Editing a minibinder against ribosomal protein L30

The target was 50S ribosomal protein L30 from Candidatus Woesearchaeota.

Target sequence: MADGEDQIAEIKKNLKEDKIVIGTKEVMRELQKGGLSKIFFASNPSAKTEGDISSYARVIGCPTEKLAIPNDELGTVCKKQFFISVVGIKK

Starting minibinder: EILSDVERKEDGGIDIYILGRDDEGIYALVRLEIPAGKRPRLGHANLDNIKDREKARRFFRELRRVVREAVNDEDALRLVDELEREYLR

Modelled complex:
Amino acid sequence: MADGEDQIAEIKKNLKEDKIVIGTKEVMRELQKGGLSKIFFASNPSAKTEGDISSYARVIGCPTEKLAIPNDELGTVCKKQFFISVVGIKK
Amino acid sequence: EILSDVERKEDGGIDIYILGRDDEGIYALVRLEIPAGKRPRLGHANLDNIKDREKARRFFRELRRVVREAVNDEDALRLVDELEREYLR
């Protein structure tokens, strides 16, 4: 069983490598370029954000996962002073 | 350009995904859901950025084609027609 520790560790590793794309707008832009290997949602994204990104990611074949942590905690994990509902990992 | 995918689930349900995009980005996203043994429904739609009636007509024509090939379900086609009428009035 994959758990939240493994998902958070993956995000932190890629953050150190400067391979994290943050936010709905940036994730959508990178999806258009085919530049993402994986997408993580916070536990509580808006329906519009989740629907737009998951539908797009499905069509282009980019896997998505939903975290157990909410968007304020994902913001903290990414060392930002704002809420983050979605991040992507660059190829 | 218009891209689509059909997800056939183990329980017999079908999700149909379609998007339209151009050099400005995505102008249309639709997910139709056809649960096993149930009526089709609109799972997600974002048509806010369709600015061009010709793009809209091409998008819905392609969506209809994909639905016909995937399920051949008249209720799903009616749902597409209703969606088109709502957004092109």

All structures and outcomes here were computed by structure prediction, and none was measured.

1. The first mutant put isoleucine in place of Leu3 and arginine in place of Tyr17, on the binder's first and second strands. It was expected to be a weaker binder than the starting design, which remained the current lead. Leu3 had rested on the target's Val59, and Tyr17 on its Ser55 and Arg58. The mutant could not be placed reliably on the target. A positive charge beside Arg58 may have been unwelcome, but the edits were not tested separately.

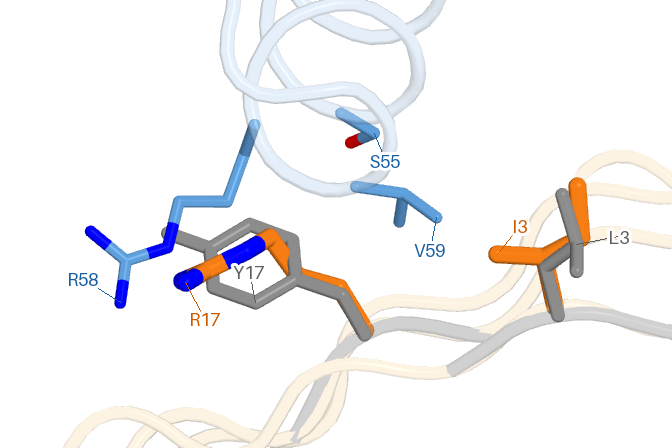
Arginine for Tyr17 and isoleucine for Leu3, overlaid on the earlier pose near target Ser55, Arg58 and Val59, with old side chains gray, new ones orange and target residues blue. The close-ups each come from a single predicted structure, whose polar contacts are dashed; the description keeps to bonds found in a majority of the models.

2. With leucine in place of Asp48, in a binder loop, the prediction was for a much weaker binder. Asp48 had only grazed the target's Lys48, so direct contacts hardly explain why the complex became uncertain. The aspartate may have offered a favorable charge nearby or helped shape the loop.

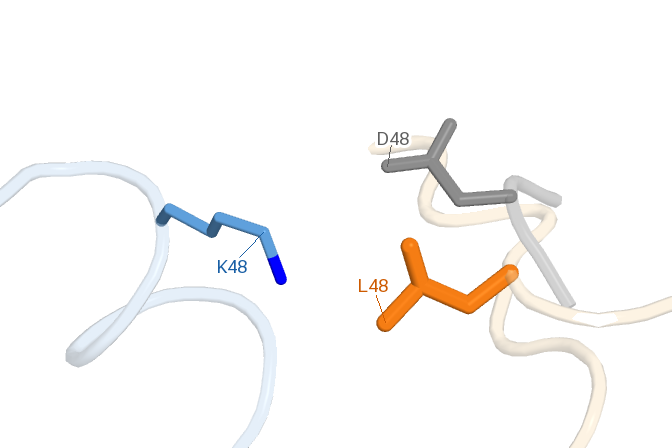
Leucine for Asp48, overlaid on the earlier pose beside target Lys48.

3. Asparagine in place of Arg21, methionine in place of Asp22 and tryptophan in place of Leu29 gave an expected weaker binder, with no dependable placement. Arg21, on the second strand, had hydrogen-bonded to the target's Tyr56, and the loop backbone at Asp22 to its Gln32. Leu29, on the third strand, had lain against target Asp52 and Tyr56. Asparagine may have been too short, or tryptophan too bulky.

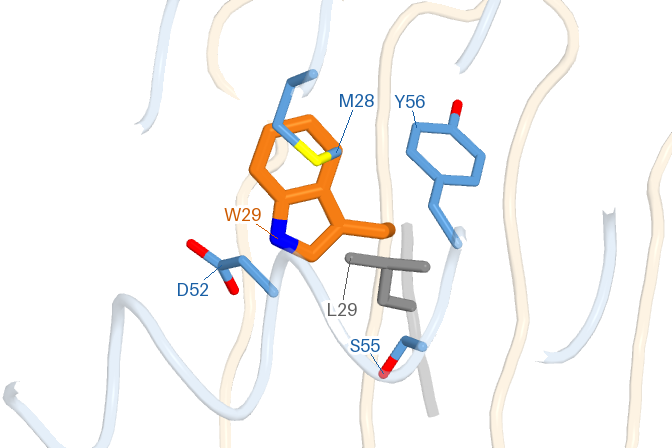
Tryptophan for Leu29, with target Met28, Asp52, Ser55 and Tyr56.

4. Next came glutamate in place of Leu29, leucine in place of His44 and glutamate in place of Asp81. This mutant was expected to bind far more weakly, and its position on the target was unresolved. His44, on the fourth strand, had packed against target Gly51 and Asp52 and hydrogen-bonded to Asp52 and its backbone. Leucine's side chain cannot make such bonds, and Glu29 would bring like charges together near that same aspartate. Asp81, in the binder's second helix, had made no consistent contact.

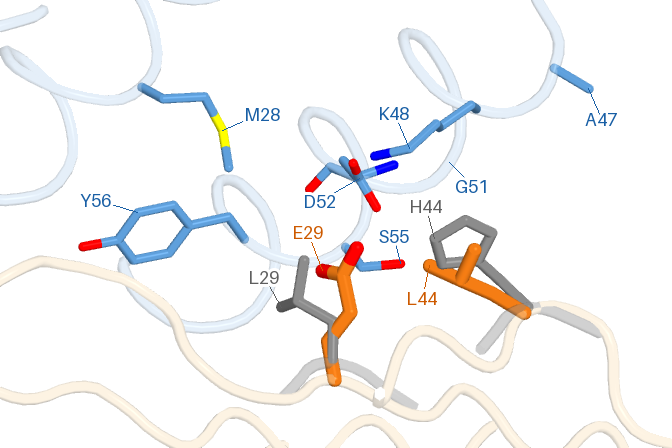
Leucine for His44 and glutamate for Leu29, overlaid on the earlier pose near target Lys48, Gly51, Asp52 and Tyr56.

5. A mutant with tyrosine in place of Asp5, isoleucine in place of Leu19 and alanine in place of Arg31 was expected to be a stronger binder, and became the current lead. On the first strand, Tyr5 traded a salt bridge with the target's Arg58 for packing against Arg58 and Val59, while neighboring Glu7 stopped packing on Arg58. Ile19, on the second strand, still met target Tyr56 and Val59. Ala31, on the third, gave up a hydrogen bond to target Ser55 and only brushed it. Added nonpolar contact plausibly outweighed the lost polar bonds, though no single edit can take the credit.

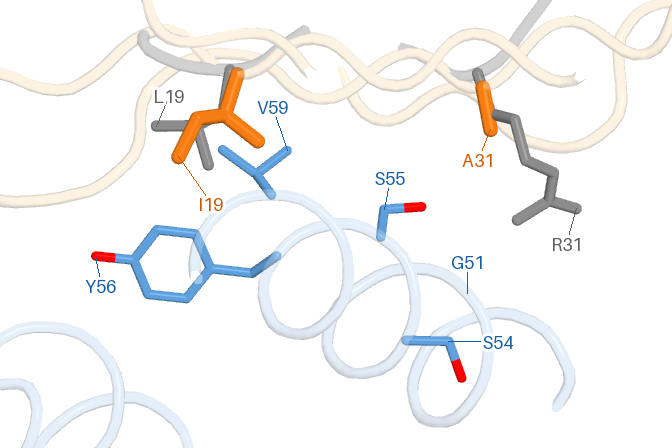
Isoleucine for Leu19 and alanine for Arg31, with target Ser55, Tyr56 and Val59.

6. Tryptophan in place of Tyr5, with phenylalanine in place of Arg21, made for a much weaker binder in the prediction. No trustworthy complex emerged. The larger ring may have fitted poorly over target Arg58 and Val59, and phenylalanine could not supply Arg21's hydrogen bond to target Tyr56.

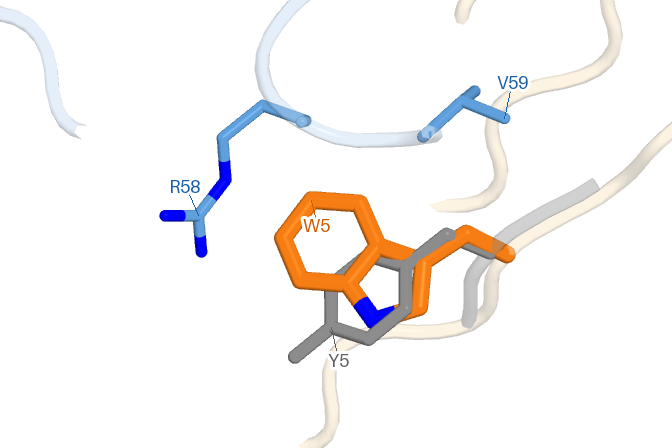
Tryptophan for Tyr5, overlaid on the earlier pose near target Arg58 and Val59.

7. Lysine in place of Ala31 was expected to weaken binding greatly. The alanine had made only glancing contact with target Ser55, yet the mutant found no settled position. Since the starting design had held arginine here, length and charge alone are an incomplete explanation, and the contacts offer no better one.

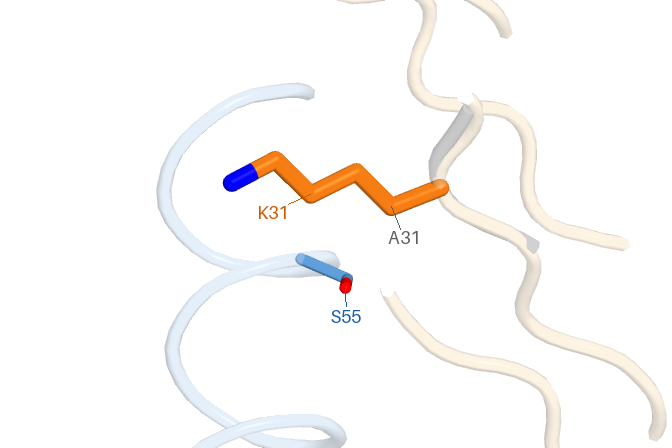
Lysine for Ala31, overlaid on the earlier pose beside target Ser55.

8. Leucine in place of Tyr5 left the expected binding about the same, and the current lead was kept. Leu5 covered target Arg58 and Val59 as tyrosine had, while the binder's Glu7 gained packing on Arg58 and its Tyr17 on Val59. The position apparently needed no aromatic ring to cover this patch.

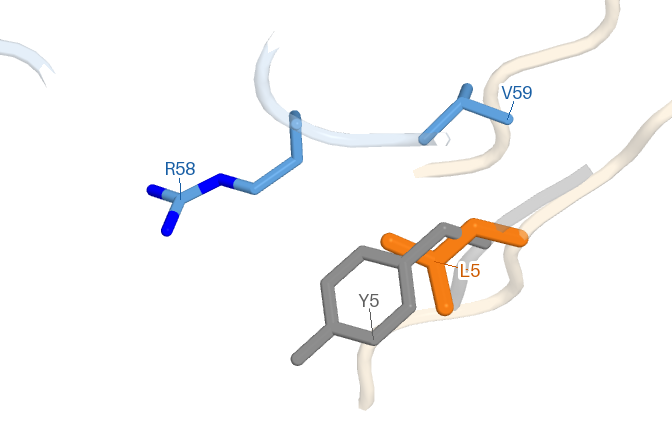
Leucine for Tyr5, with target Arg58 and Val59.

9. Phenylalanine in place of Glu7 and aspartate in place of Asn46 produced what was expected to be a far weaker binder, with an uncertain placement. In the current lead, Glu7 formed a salt bridge with target Arg58, and Asn46, on the fourth strand, packed against and hydrogen-bonded to target Asp52. The edits removed an attractive charge pair and probably introduced a repulsive one. Either could have been costly.

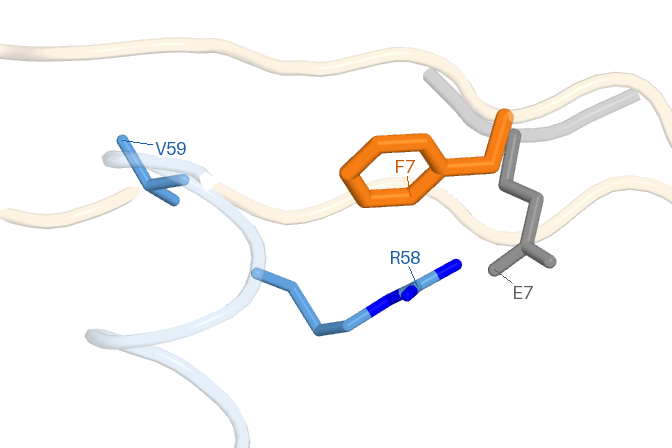
Phenylalanine for Glu7, overlaid on the earlier pose near target Arg58 and Val59.

10. This mutant combined tyrosine in place of Leu3, leucine in place of Tyr5 and leucine in place of Asp48. A much weaker binder was predicted, and no reliable arrangement was found. Leu5 alone had been neutral, whereas Leu48 alone had been very damaging. The loop edit could therefore account for the result, leaving open how tyrosine would suit Leu3's spot against target Val59.

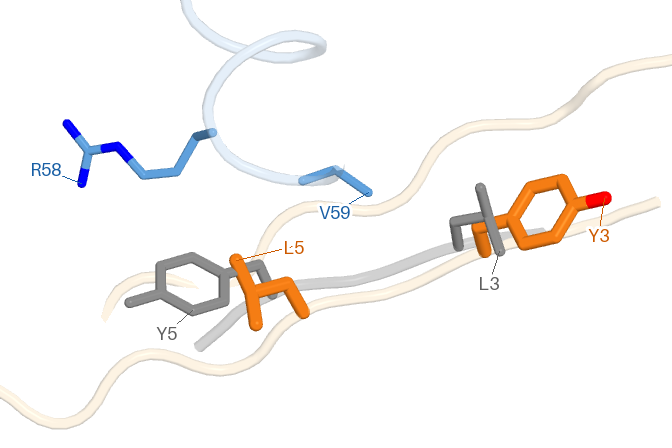
Leucine for Tyr5 and tyrosine for Leu3, with target Arg58 and Val59.

11. Methionine in place of Ile26, on the third strand, was expected to make a stronger binder, and this mutant became the current lead. Ile26 had packed against target Met28, Gln32 and Tyr56. Met26 kept the Tyr56 contact and made a backbone hydrogen bond to Gln32, while the binder's Leu29 gained contact with target Ser55. A flexible, unbranched side chain may have let the strand settle more comfortably.

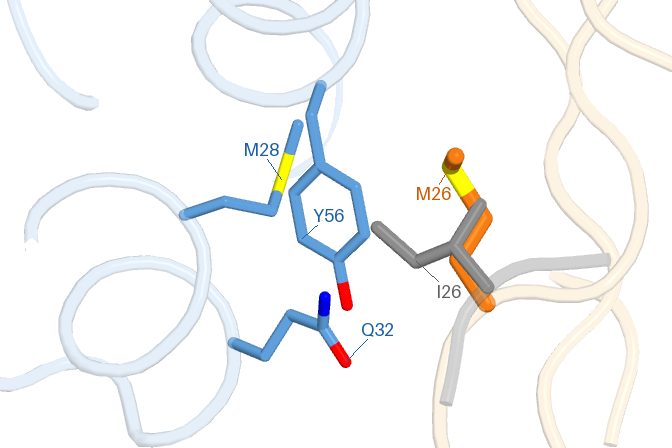
Methionine for Ile26, with target Met28, Gln32 and Tyr56.

12. With glutamate in place of Leu29, leucine in place of His44 and alanine in place of Leu47, the expectation was a far weaker binder. The complex was poorly defined. Leu47, in a loop, had lacked any regular target contact. The other two edits repeated those of mutant 4, again removing hydrogen bonds to target Asp52 and setting an acid beside it.

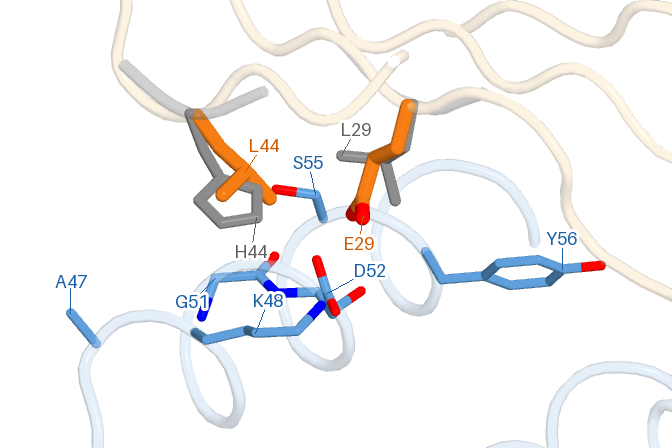
Leucine for His44 and glutamate for Leu29, overlaid on the earlier pose near target Gly51, Asp52, Ser55 and Tyr56.

13. Lysine in place of Tyr17 and phenylalanine in place of Leu29 yielded an expected much weaker binder that could not be positioned with confidence. As in mutant 1, a positive side chain replaced the ring lying on target Ser55 and Arg58. As in mutant 3, an aromatic group replaced the leucine against target Asp52 and Tyr56. Repulsion and crowding were both plausible.

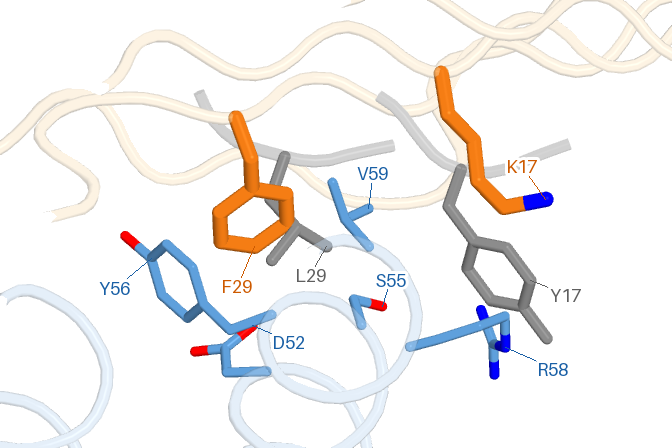
Phenylalanine for Leu29 and lysine for Tyr17, with target Asp52, Ser55, Tyr56 and Arg58.

14. Valine in place of Ile19 and phenylalanine in place of Asp48 were together expected to give a far weaker binder. Val19 reached target Tyr56 but no longer Val59, and Phe48 merely skimmed target Lys48. The binder's Met26 lost its hydrogen bond to target Gln32, while Arg21 gained one to that residue's backbone. Given mutant 2, losing Asp48 was a likely contributor.

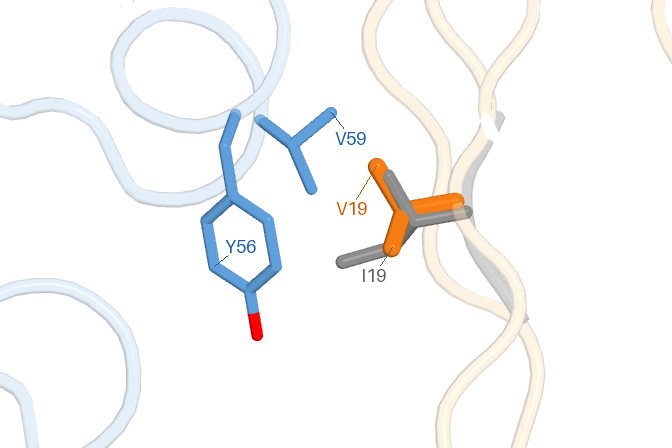
Valine for Ile19, with target Tyr56 and Val59.

15. Another mutant carried alanine in place of Ile18, aspartate in place of Ala36 and leucine in place of His44. It was predicted to be a much weaker binder, without a clear placement. Ile18, on the second strand, had scarcely met target Val59, and Ala36, in a loop, had no lasting contact. His44's bonds to target Asp52 were the obvious loss, although trimming Ile18 might also have disturbed the fold.

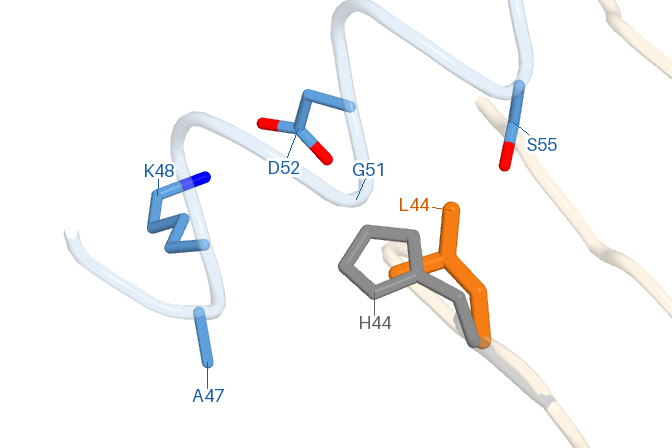
Leucine for His44, overlaid on the earlier pose near target Gly51 and Asp52.

16. Leucine in place of His44, now on its own, was expected to be a far weaker binder than the current lead. Again the complex was uncertain. This edit was thus sufficient to explain mutants 4, 12 and 15, and their other edits could not be judged. Target Asp52 seems to need a hydrogen-bonding partner here.

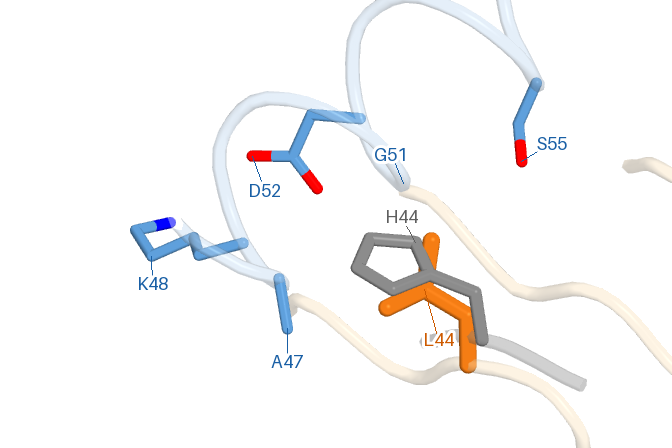
Leucine for His44, with target Ala47, Lys48, Gly51, Asp52 and Ser55.

17. Tryptophan in place of Leu3, leucine in place of Ile19 and arginine in place of Met26 made little difference to the expected binding, so the current lead stood. Trp3 hardly reached target Val59, Leu19 kept contact with target Tyr56 and Val59, and Arg26 made no consistent contact. Neighbors may have compensated: the binder's Gly25 backbone hydrogen-bonded to target Gln32, and its Tyr27 packed against target Met28 and hydrogen-bonded to Asp52.

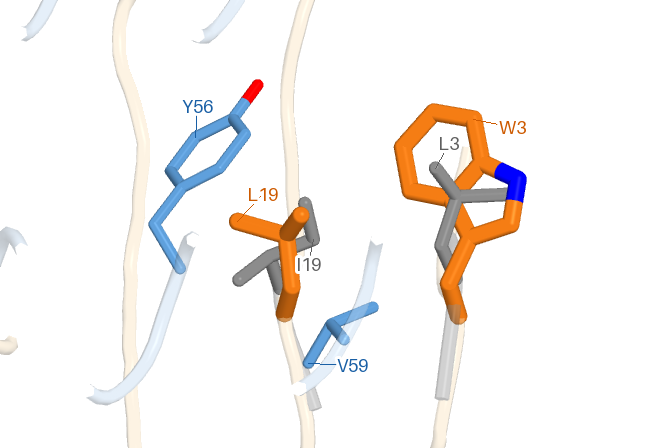
Leucine for Ile19 and tryptophan for Leu3, with target Tyr56 and Val59.

18. Valine in place of Ile19 and valine in place of Leu29 gave an expected stronger binder, which took over as the current lead. Val19 touched both target Tyr56 and Val59, while Val29 kept only target Asp52. The binder's Met26 lost its bond to target Gln32 but packed against target Met28, and Arg21 and Asp22 gained hydrogen bonds to Gln32. Smaller side chains, which as valines also suit strands, may have let the sheet sit better. Val19's presence here pointed further toward Phe48 as the problem in mutant 14.

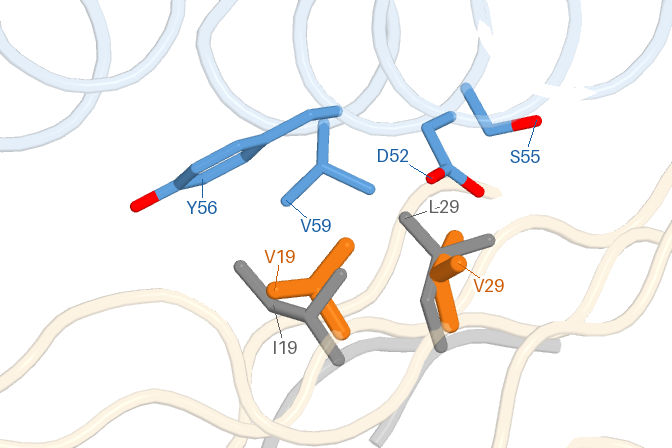
Valines for Leu29 and Ile19, with target Asp52, Ser55, Tyr56 and Val59.

19. Aspartate in place of Leu3 was expected to leave a much weaker binder, and no convincing complex was predicted. Leucine had covered the target's nonpolar Val59. Even the loosely touching tryptophan of mutant 17 had been tolerated, so the trouble was probably the charge beside that patch more than the lost contact.

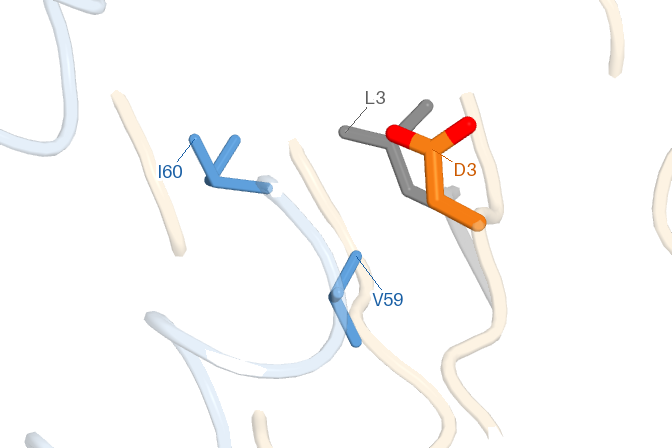
Aspartate for Leu3, overlaid on the earlier pose near target Val59 and Ile60.

The best design was mutant 18, with Tyr5, Val19, Met26, Val29 and Ala31 carried forward. It had a confidently modelled interface and was expected to be a far stronger binder than the starting design.

Final sequence: EILSYVERKEDGGIDIYIVGRDDEGMYAVVALEIPAGKRPRLGHANLDNIKDREKARRFFRELRRVVREAVNDEDALRLVDELEREYLR

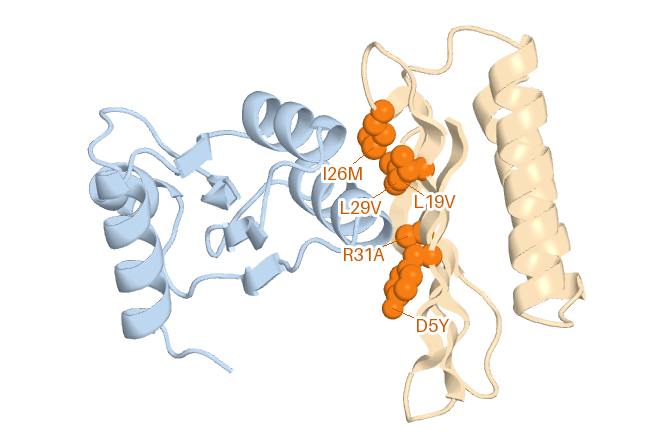
The final complex, with the target pale blue, the binder pale orange and side chains that differ from the start as orange spheres.

The predictions favored a binder sheet lying across the target's helices, with nonpolar side chains covering target Val59, Tyr56 and Met28. On the binder, that meant leucine at position 3, tyrosine or leucine at 5, a compact aliphatic residue at 19 and methionine at 26. Valine at 29 and alanine at 31 suited the best design, though each arrived with other edits.

Polar partners were favored around that patch. The clearest needs were the binder's His44, hydrogen-bonded to target Asp52, and its Asp48, despite little direct contact. Less firmly, the predictions supported keeping Asn46 against target Asp52, Glu7 and Tyr17 against target Arg58, and Arg21 and the Asp22 backbone against target Gln32, with Arg21 also reaching Tyr56.

Single edits argued against aspartate at binder position 3, lysine at 31 and leucine at 44 or 48. Positive charge at 17, aromatic rings at 29 and acids facing target Asp52 also looked unfavorable, but only in combination with other edits.